Student: The target is CMRF35-like molecule 2 from Carassius, and the binder is an antibody Fv. Residues are numbered straight along each chain as shown.
Target: MPPVIGREGDSVQIQCPYDEKHSTGMCLRSGTCLSKEVKYLCKGKCFTEDAQIIIQSDKGNVKNPKISVKDDTELSLFTVTMTELRAEDAGKYWCAVKDVFNLHIELMIIRKDDSSF
Starting antibody, heavy and light chains: VH: EVQLQESGPSLVKPSQTLSLTCSVTGDSISSRRISWIRKFPGNKLEYMGYINSDGDTNYHPSLKSRISITRDTSKNQYYLQLNSVTTEDTATYYCASRGGSVWGAGTTVTVSS VL: DIVLTQSPATLSVTPGDSVSLSCRASQSIQFFLHWYQQKSHESPRLLIKYMKFLESGIPSRFSGSGSGTDFTLSINSVETEDFGMYFCQQMYSSPWTFGGGTKLEIK

The predicted pose of the binder on its target:
């Protein structure tokens, strides 16, 4: 899979599709559907000693204001937005649903001192 | 079970406004994204745009000046309005939901003088 | 706009054959590719989301593969109900676009 490209200082969206069976848990009378399965974005393979959990779909991580999350259960798509990118944000990220890994994503950062783009 | 049904005129004259309704049964539309897609003669499909559950819209850039997608949650209906039509707008129009898992039956609109 | 080129335009097969349909994108769309089937006088039917996720109710003889710019829909042992049009669609970049279609027909 080709890498996601971000520029230092800018924002990037990491988009994690998942299997339909993980997109719904309970639908309210209003038509709102709540997913029961937590989705993760990790730097490193999720649920291993080396992995850093970047954000979870059920928590909207308030600890890091540069990172936000949206789970679109109609599209089965979990999106993490990272702002104010730094070179150290580059690396291999993993989308996971509960204990199941769906996709891995390479994030590359174009550094500020390489402003050819 | 969710069902979608398009309705509206089958014939519209050039320069007029095309108005279509998508009626939804078996689900409340207040929490759903609805998309409008059309199929031209010759089997070409075009994604026209959508309206999110919060009411925000996204339109195909070539249609943005002429298209409006709206809804009425009390009637469980979505609406497509396409202004200033030409014969090139002749197509079968569909509404779809749940990321393309549910489609209406489609309604054919001919633009002709 | 991202152009999706489907090939072949028509594929003639006998029931029981296994086939592969190609969709090529004008630029990388990662895995943001969906496959639809449309039979005469019917609405499109979603088969596969995001390259490889089989939609609920779709037979397991359908599968998807590929990445980036080159994608394949595979049908293992075509059945008579599988004949019709097949479209790919990208949802990577707005506007979301469809391919021109492949007609799967009986030989």
Every statement here about structure or binding comes from a structure prediction model scoring its own modelled interface; nothing was measured.

Student: Claim: the light Phe31 to Tyr variant, changed in CDR-L1, is a better binder than the starting design. Agree or disagree?

Tutor: Agree, it is predicted to bind better, so light Tyr31 is carried forward in the new incumbent. The start has no pose the model trusts, so there are no old contacts to compare. In the new model, light Tyr31 packs against the target's Met1 and Leu103, and its side chain hydrogen-bonds to the backbone of target His104. Tyr is Phe plus a hydroxyl, so that added polar group probably matters.

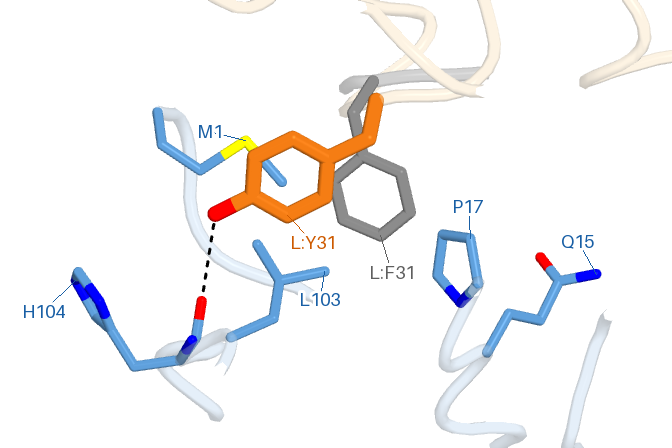
Light Phe31 to Tyr near target residues Met1, Gln15, Pro17, Leu103 and His104, with the old side chain in gray, the new one in orange and the target in blue. Throughout, dashed lines are the polar contacts of just the one model drawn; the text follows the consensus of the predictions, so the two can differ.

Student: Would the light Lys49 to Asp variant, at a framework position, bind the target less well than the incumbent?

Tutor: Yes, far less well, by prediction, and the mutation is dropped. In the incumbent, light Lys49 makes only slight contact with the target's Glu20 and Ser76. With Asp there, the model loses its confident pose. A likely reason is charge: Lys is positive and suits the acidic Glu20, while Asp is negative and would be repelled by it.

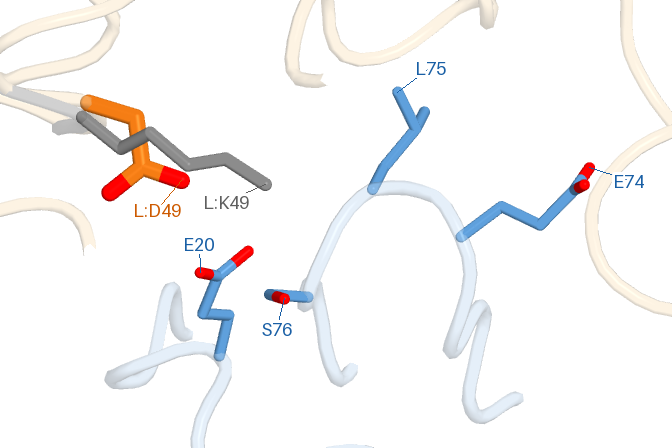
Light Lys49 to Asp, laid onto the earlier design's pose, near target residues Glu20, Glu74, Leu75 and Ser76.

Student: Hypothetically, would light Phe32 to Trp, in CDR-L1, make this binder worse at binding the target or better?

Tutor: Worse, and by a large margin in the predictions, so light Phe32 stays. It packs on the target's Gln15 and Leu77, and the Trp variant has no trusted pose. Both side chains are aromatic, so the loss may come from Trp's greater bulk.

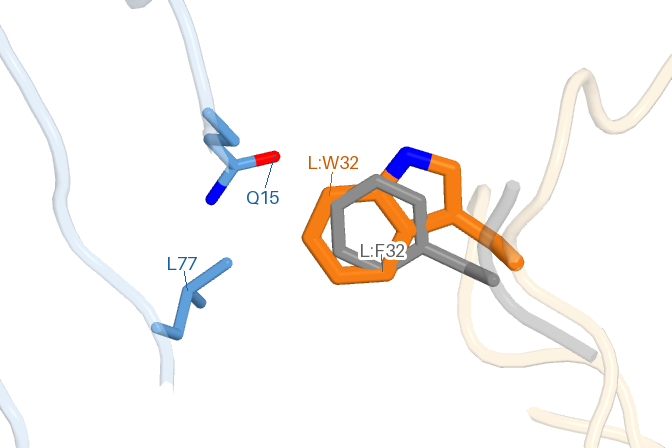
Light Phe32 to Trp near target residues Gln15 and Leu77.

Student: Next, a round with three light-chain mutations: Tyr31 to Leu and Phe32 to Tyr in CDR-L1, and Tyr50 to Phe in CDR-L2. Claim: this variant is a better binder than the incumbent. Agree or disagree?

Tutor: Disagree; it is predicted to bind far worse, and none of the three is kept. The incumbent's light Tyr50 packs on the target's Pro17, Leu75 and Ser76, and its side chain hydrogen-bonds to the backbone of Leu75. Light Tyr31 and Phe32 make the contacts already described. The variant has no reliable pose, and this round alone can't say which mutation does the damage.

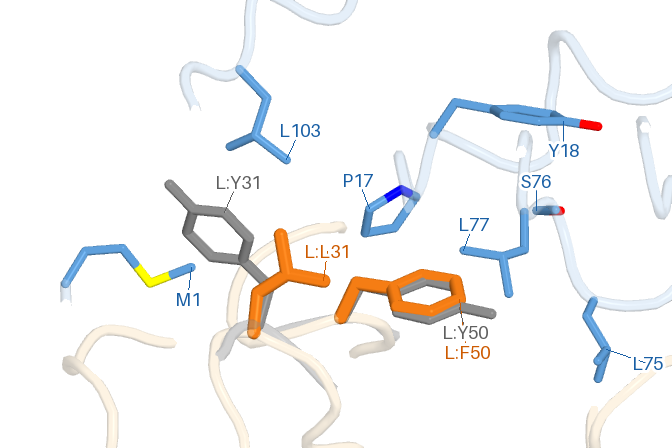
Light Tyr50 to Phe and light Tyr31 to Leu, laid onto the earlier design's pose, near target residues Met1, Pro17, Tyr18, Leu75, Ser76, Leu77 and Leu103.

Student: Then take light Tyr50 to Phe by itself. Would it bind the target less well than the incumbent?

Tutor: Yes, far less well, the model predicts, so light Tyr50 remains. This mutation removes only a hydroxyl, and with it the side chain's means of hydrogen-bonding to the target's Leu75 backbone. That loss is the likely cause. It also shows that this mutation would be damaging enough to sink the previous trio, though the other two may have contributed.

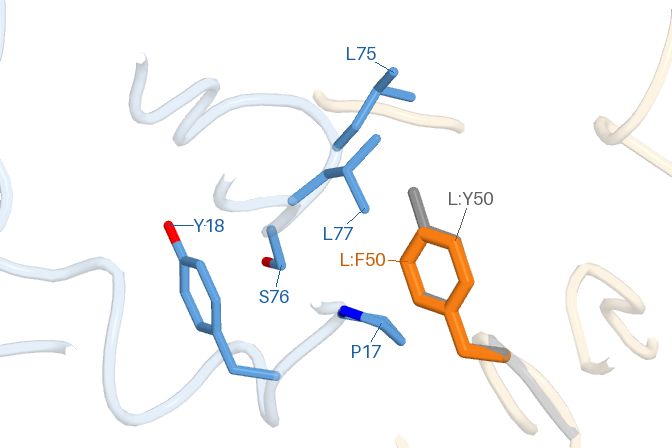
Light Tyr50 to Phe near target residues Pro17, Tyr18, Leu75, Ser76 and Leu77.

Student: Hypothetically, would heavy Arg32 to Ala, in CDR-H1, together with light Lys52 to Tyr, in CDR-L2, make this binder worse at binding the target or better?

Tutor: Worse, according to the predictions, and both mutations are dropped. In the incumbent, heavy Arg32 forms a salt bridge with the target's Glu74, while light Lys52 touches Phe101 and Leu103 only lightly. The variant's pose can't be trusted. Ala has no charge to offer Glu74, which may explain the result, but the two mutations are not separated.

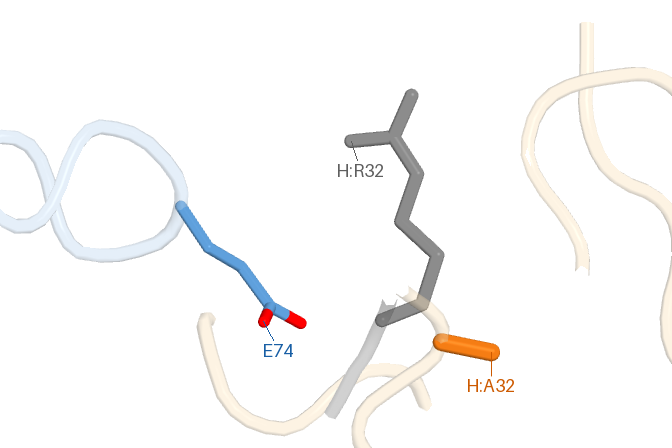
Heavy Arg32 to Ala near target residue Glu74.

Student: Back to CDR-L1. Claim: the light Tyr31 to Trp variant is a better binder than the incumbent. Agree or disagree?

Tutor: Disagree; it's predicted to be about equal, and the incumbent keeps Tyr. Light Trp31 gives up the side-chain hydrogen bond to the target's His104 backbone but packs on Met1, Pro17, Leu103, His104 and Ile105. The broader aromatic surface plausibly makes up for the lost polar contact.

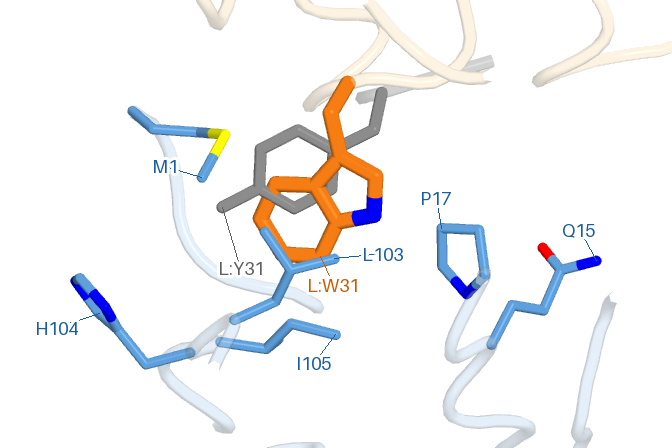
Light Tyr31 to Trp near target residues Met1, Gln15, Pro17, Leu103, His104 and Ile105.

Student: Would a variant with heavy Arg32 to Trp in CDR-H1, heavy Ser101 to His in CDR-H3 and light Ser56 to Asp in CDR-L2 bind the target less well than the incumbent?

Tutor: Yes, less well, by prediction, and all three are dropped. The incumbent has heavy Arg32 in its salt bridge with the target's Glu74, and heavy Ser101 and light Ser56 each lightly touching Glu20. The variant has no dependable pose. Two changes look unfavorable on charge, since Trp cannot pair with Glu74 and Asp sits near the like-charged Glu20, but no single mutation can be blamed.

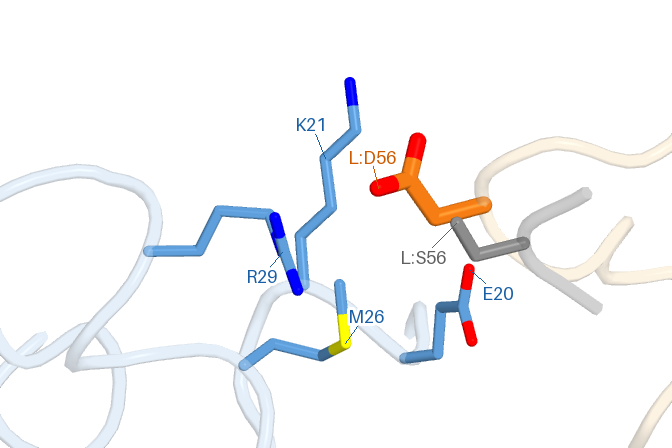
Light Ser56 to Asp near target residues Glu20, Lys21, Met26 and Arg29.

Student: Hypothetically, would light Tyr31 to Arg plus light Phe32 to Tyr, both in CDR-L1, make this binder worse at binding the target or better?

Tutor: Worse, with a large predicted drop, so Tyr31 and Phe32 both stay. The confident pose is gone again. Arg is not aromatic and carries a charge, which probably suits the greasy Met1 and Leu103 of the target poorly. Light Phe32 to Tyr has now appeared in two failing combinations but never alone, so its own effect is unknown.

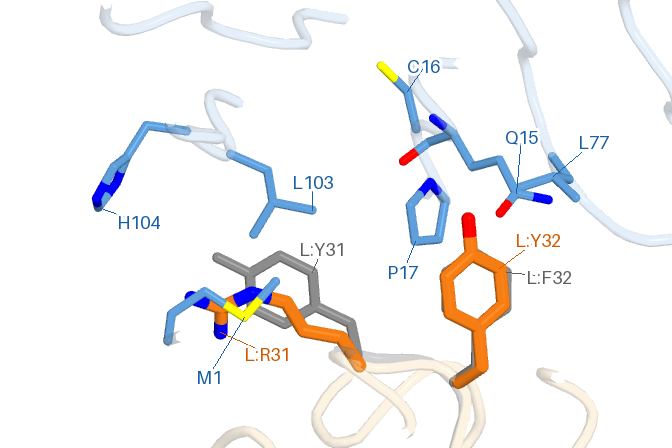
Light Phe32 to Tyr and light Tyr31 to Arg, laid onto the earlier design's pose, near target residues Met1, Gln15, Cys16, Pro17, Leu77, Leu103 and His104.

Student: Claim: the variant with heavy Arg32 to His in CDR-H1 and light Ser28 to Ala in CDR-L1 is a better binder than the incumbent. Agree or disagree?

Tutor: Agree, it is predicted to bind better, and both mutations enter the new incumbent. Heavy His32 has no steady contact with the target, but neighboring heavy Arg33 now makes the salt bridge with Glu74, in place of its earlier backbone hydrogen bond to that residue. Light Ala28 still packs on the target's Pro2, and light Gln30 gains a side-chain hydrogen bond to Pro2's backbone. Charge pairing with Glu74 is thus preserved, though the credit can't be divided between the mutations.

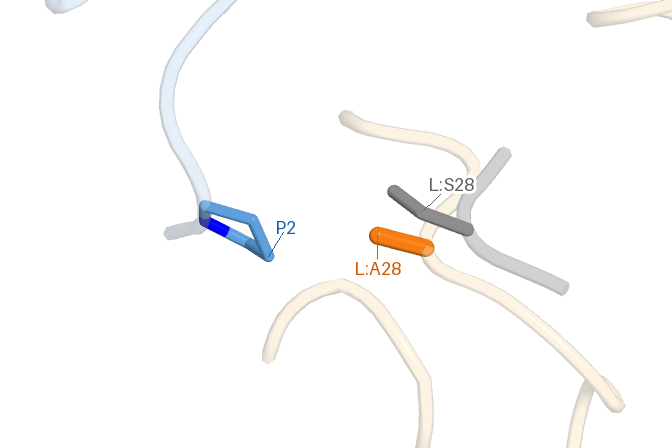
Light Ser28 to Ala near target residue Pro2.

Student: Would the variant with heavy Gly99 to Ser in CDR-H3 and light Met91 to Val in CDR-L3 bind the target less well than the incumbent?

Tutor: No, it is expected to bind better, and both changes are carried forward. The contacts hardly explain why. Heavy Gly99 grazes the target's Leu75, and Ser99 grazes Glu74 as well; light residue 91 has no steady target contact before or after.

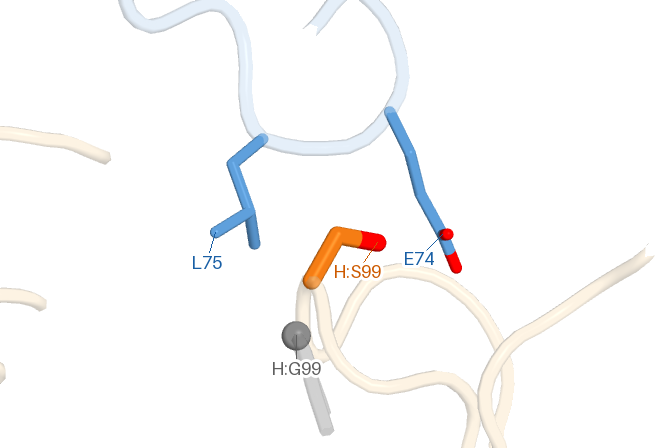
Heavy Gly99 to Ser near target residues Glu74 and Leu75.

Student: Hypothetically, would heavy His32 to Arg, reversing an earlier change in CDR-H1, together with light Tyr31 to Phe in CDR-L1, make this binder worse at binding the target or better?

Tutor: Worse, the predictions say, so heavy His32 and light Tyr31 stay. Heavy His32 only grazes the target's Glu74, and Arg32 finds no steady contact, although heavy Arg98 gains a backbone hydrogen bond to Glu74. Light Phe31 packs on Met1, Pro17, Leu103 and Ile105 but loses the hydrogen bond to His104's backbone. That missing hydroxyl is a plausible cause, in keeping with the very first round, but the Arg change may share the blame.

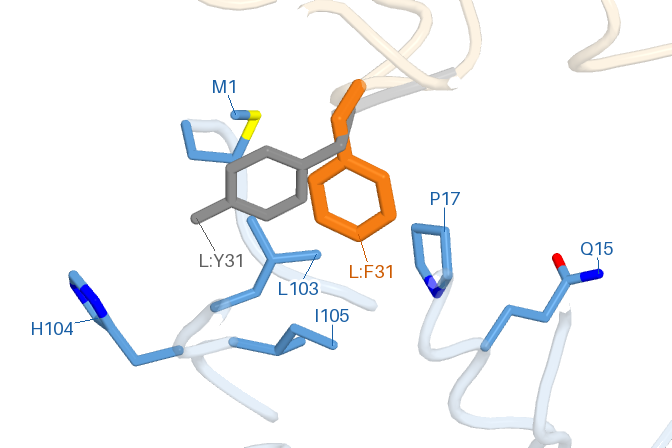
Light Tyr31 to Phe near target residues Met1, Gln15, Pro17, Leu103, His104 and Ile105.

Student: Claim: the variant with heavy Ser97 to Tyr in CDR-H3 and light Tyr31 to Ile in CDR-L1 is a better binder than the incumbent. Agree or disagree?

Tutor: Disagree; it is predicted to bind far worse, and neither mutation is kept. Light Ile31 packs on the target's Pro17 and Leu103 but loses Met1 and the hydrogen bond to His104. Heavy Ser97's slight contact with Glu74 goes too. Nearby, heavy Arg33 loses its salt bridge with Glu74, and heavy Arg98 swaps its packing on Leu75 for a salt bridge with Glu20. Ile is neither aromatic nor polar, which likely hurts, but the share owed to each mutation is unresolved.

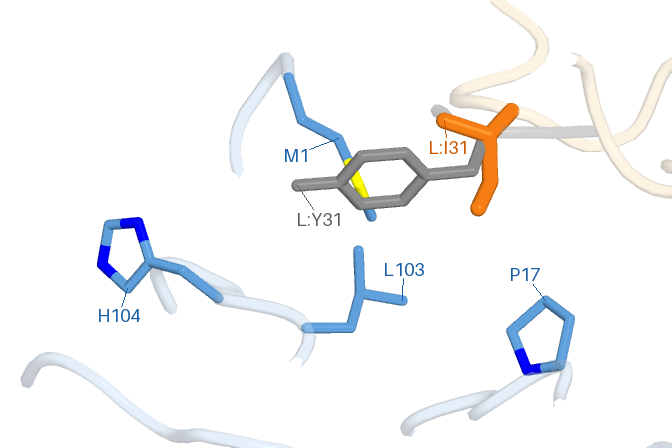
Light Tyr31 to Ile near target residues Met1, Pro17, Leu103 and His104.

Student: Would a variant with heavy Ile29 to Trp in CDR-H1, light Lys49 to Val in the framework and light Ser56 to Pro in CDR-L2 bind the target less well than the incumbent?

Tutor: Yes, far less well in the model's view, and all three are rejected. In the incumbent, light Lys49 packs on the target's Glu20 and forms a salt bridge with it, and light Ser56 gives Glu20 a backbone hydrogen bond. Heavy Ile29 has no steady contact. The variant has no confident pose. Val cannot replace the positive charge of Lys, a probable part of the loss, though the round doesn't isolate it.

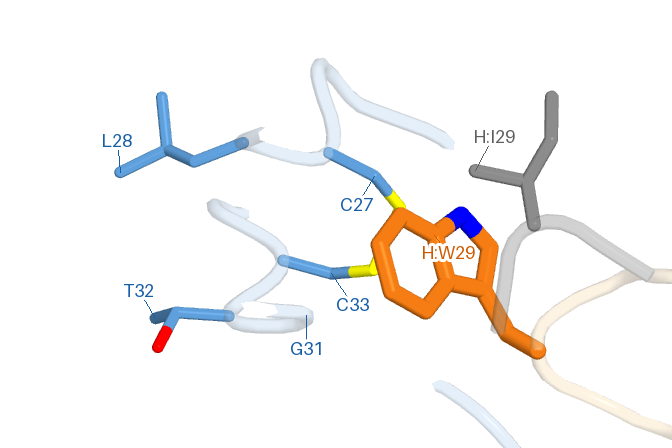
Heavy Ile29 to Trp, laid onto the earlier design's pose, near target residues Cys27, Leu28, Gly31, Thr32 and Cys33.

Student: Hypothetically, would heavy Arg98 to Leu in CDR-H3, light Phe32 to Met in CDR-L1 and light Glu55 to Gln in CDR-L2 make this binder worse at binding the target or better?

Tutor: Better, by prediction, and all three join the incumbent. Heavy Leu98 still packs on the target's Leu75, and light Met32 keeps Phe32's packing on Gln15, Pro17 and Leu77. Light Glu55 sat close to the like-charged Glu20; neutral Gln55 touches it lightly, and easing that repulsion may help. Light Gln30 also gains packing on Val4 and light Trp96 on Leu75, while heavy Arg33 loses its packing on Leu75. The three contributions are not separated.

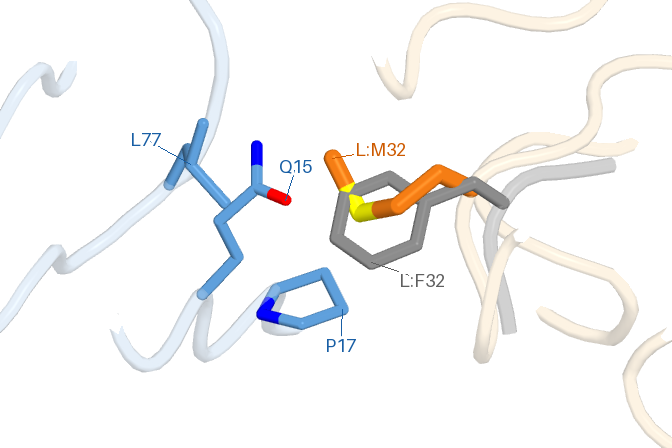
Light Phe32 to Met near target residues Gln15, Pro17 and Leu77.

Student: Which design stands as the overall best?

Tutor: This last incumbent, predicted to bind far better than the start. It carries heavy Arg32 to His, Arg98 to Leu and Gly99 to Ser, and light Ser28 to Ala, Phe31 to Tyr, Phe32 to Met, Glu55 to Gln and Met91 to Val.
Final antibody, heavy and light chains: VH: EVQLQESGPSLVKPSQTLSLTCSVTGDSISSHRISWIRKFPGNKLEYMGYINSDGDTNYHPSLKSRISITRDTSKNQYYLQLNSVTTEDTATYYCASLSGSVWGAGTTVTVSS VL: DIVLTQSPATLSVTPGDSVSLSCRASQAIQYMLHWYQQKSHESPRLLIKYMKFLQSGIPSRFSGSGSGTDFTLSINSVETEDFGMYFCQQVYSSPWTFGGGTKLEIK

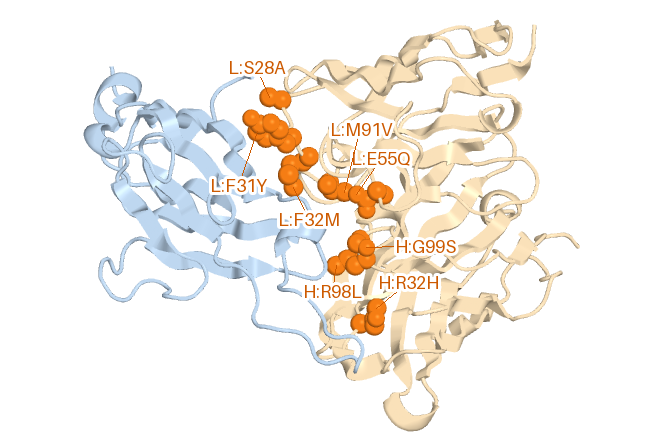
The whole final complex, with the target in pale blue, the binder in pale orange and the side chains that differ from the start as orange spheres.

Student: So what does this target want from a binder?

Tutor: The predictions favor three things. First, positive charge facing the target's acids. Light Lys49 pairs with Glu20, and Asp there is far worse on its own. Heavy Arg33 pairs with Asp72 and Glu74, though it was never mutated. Acidic side chains near Glu20 are best avoided.

Second, tyrosines that combine packing with a hydrogen bond to the target's backbone. Light Tyr50 does this at Leu75, and losing its hydroxyl alone is very costly. Light Tyr31 does it at His104. Trp is about as good there and Phe looks weaker, while Leu, Ile and Arg appear only in failing combinations.

Third, well-fitted greasy side chains. Light position 32 accepts Phe or Met against Gln15, Pro17 and Leu77, but not the bulkier Trp. Light Phe53 packs on Pro17, Tyr18, Asp19 and Phe101, and heavy Leu98 and light Trp96 cover Leu75. At the edge, light Ala28 and Gln30 hold Pro2, with Gln30 also reaching Met1 and Val4. Phe53, Trp96 and Gln30 were never varied, so their importance is inferred from contacts alone.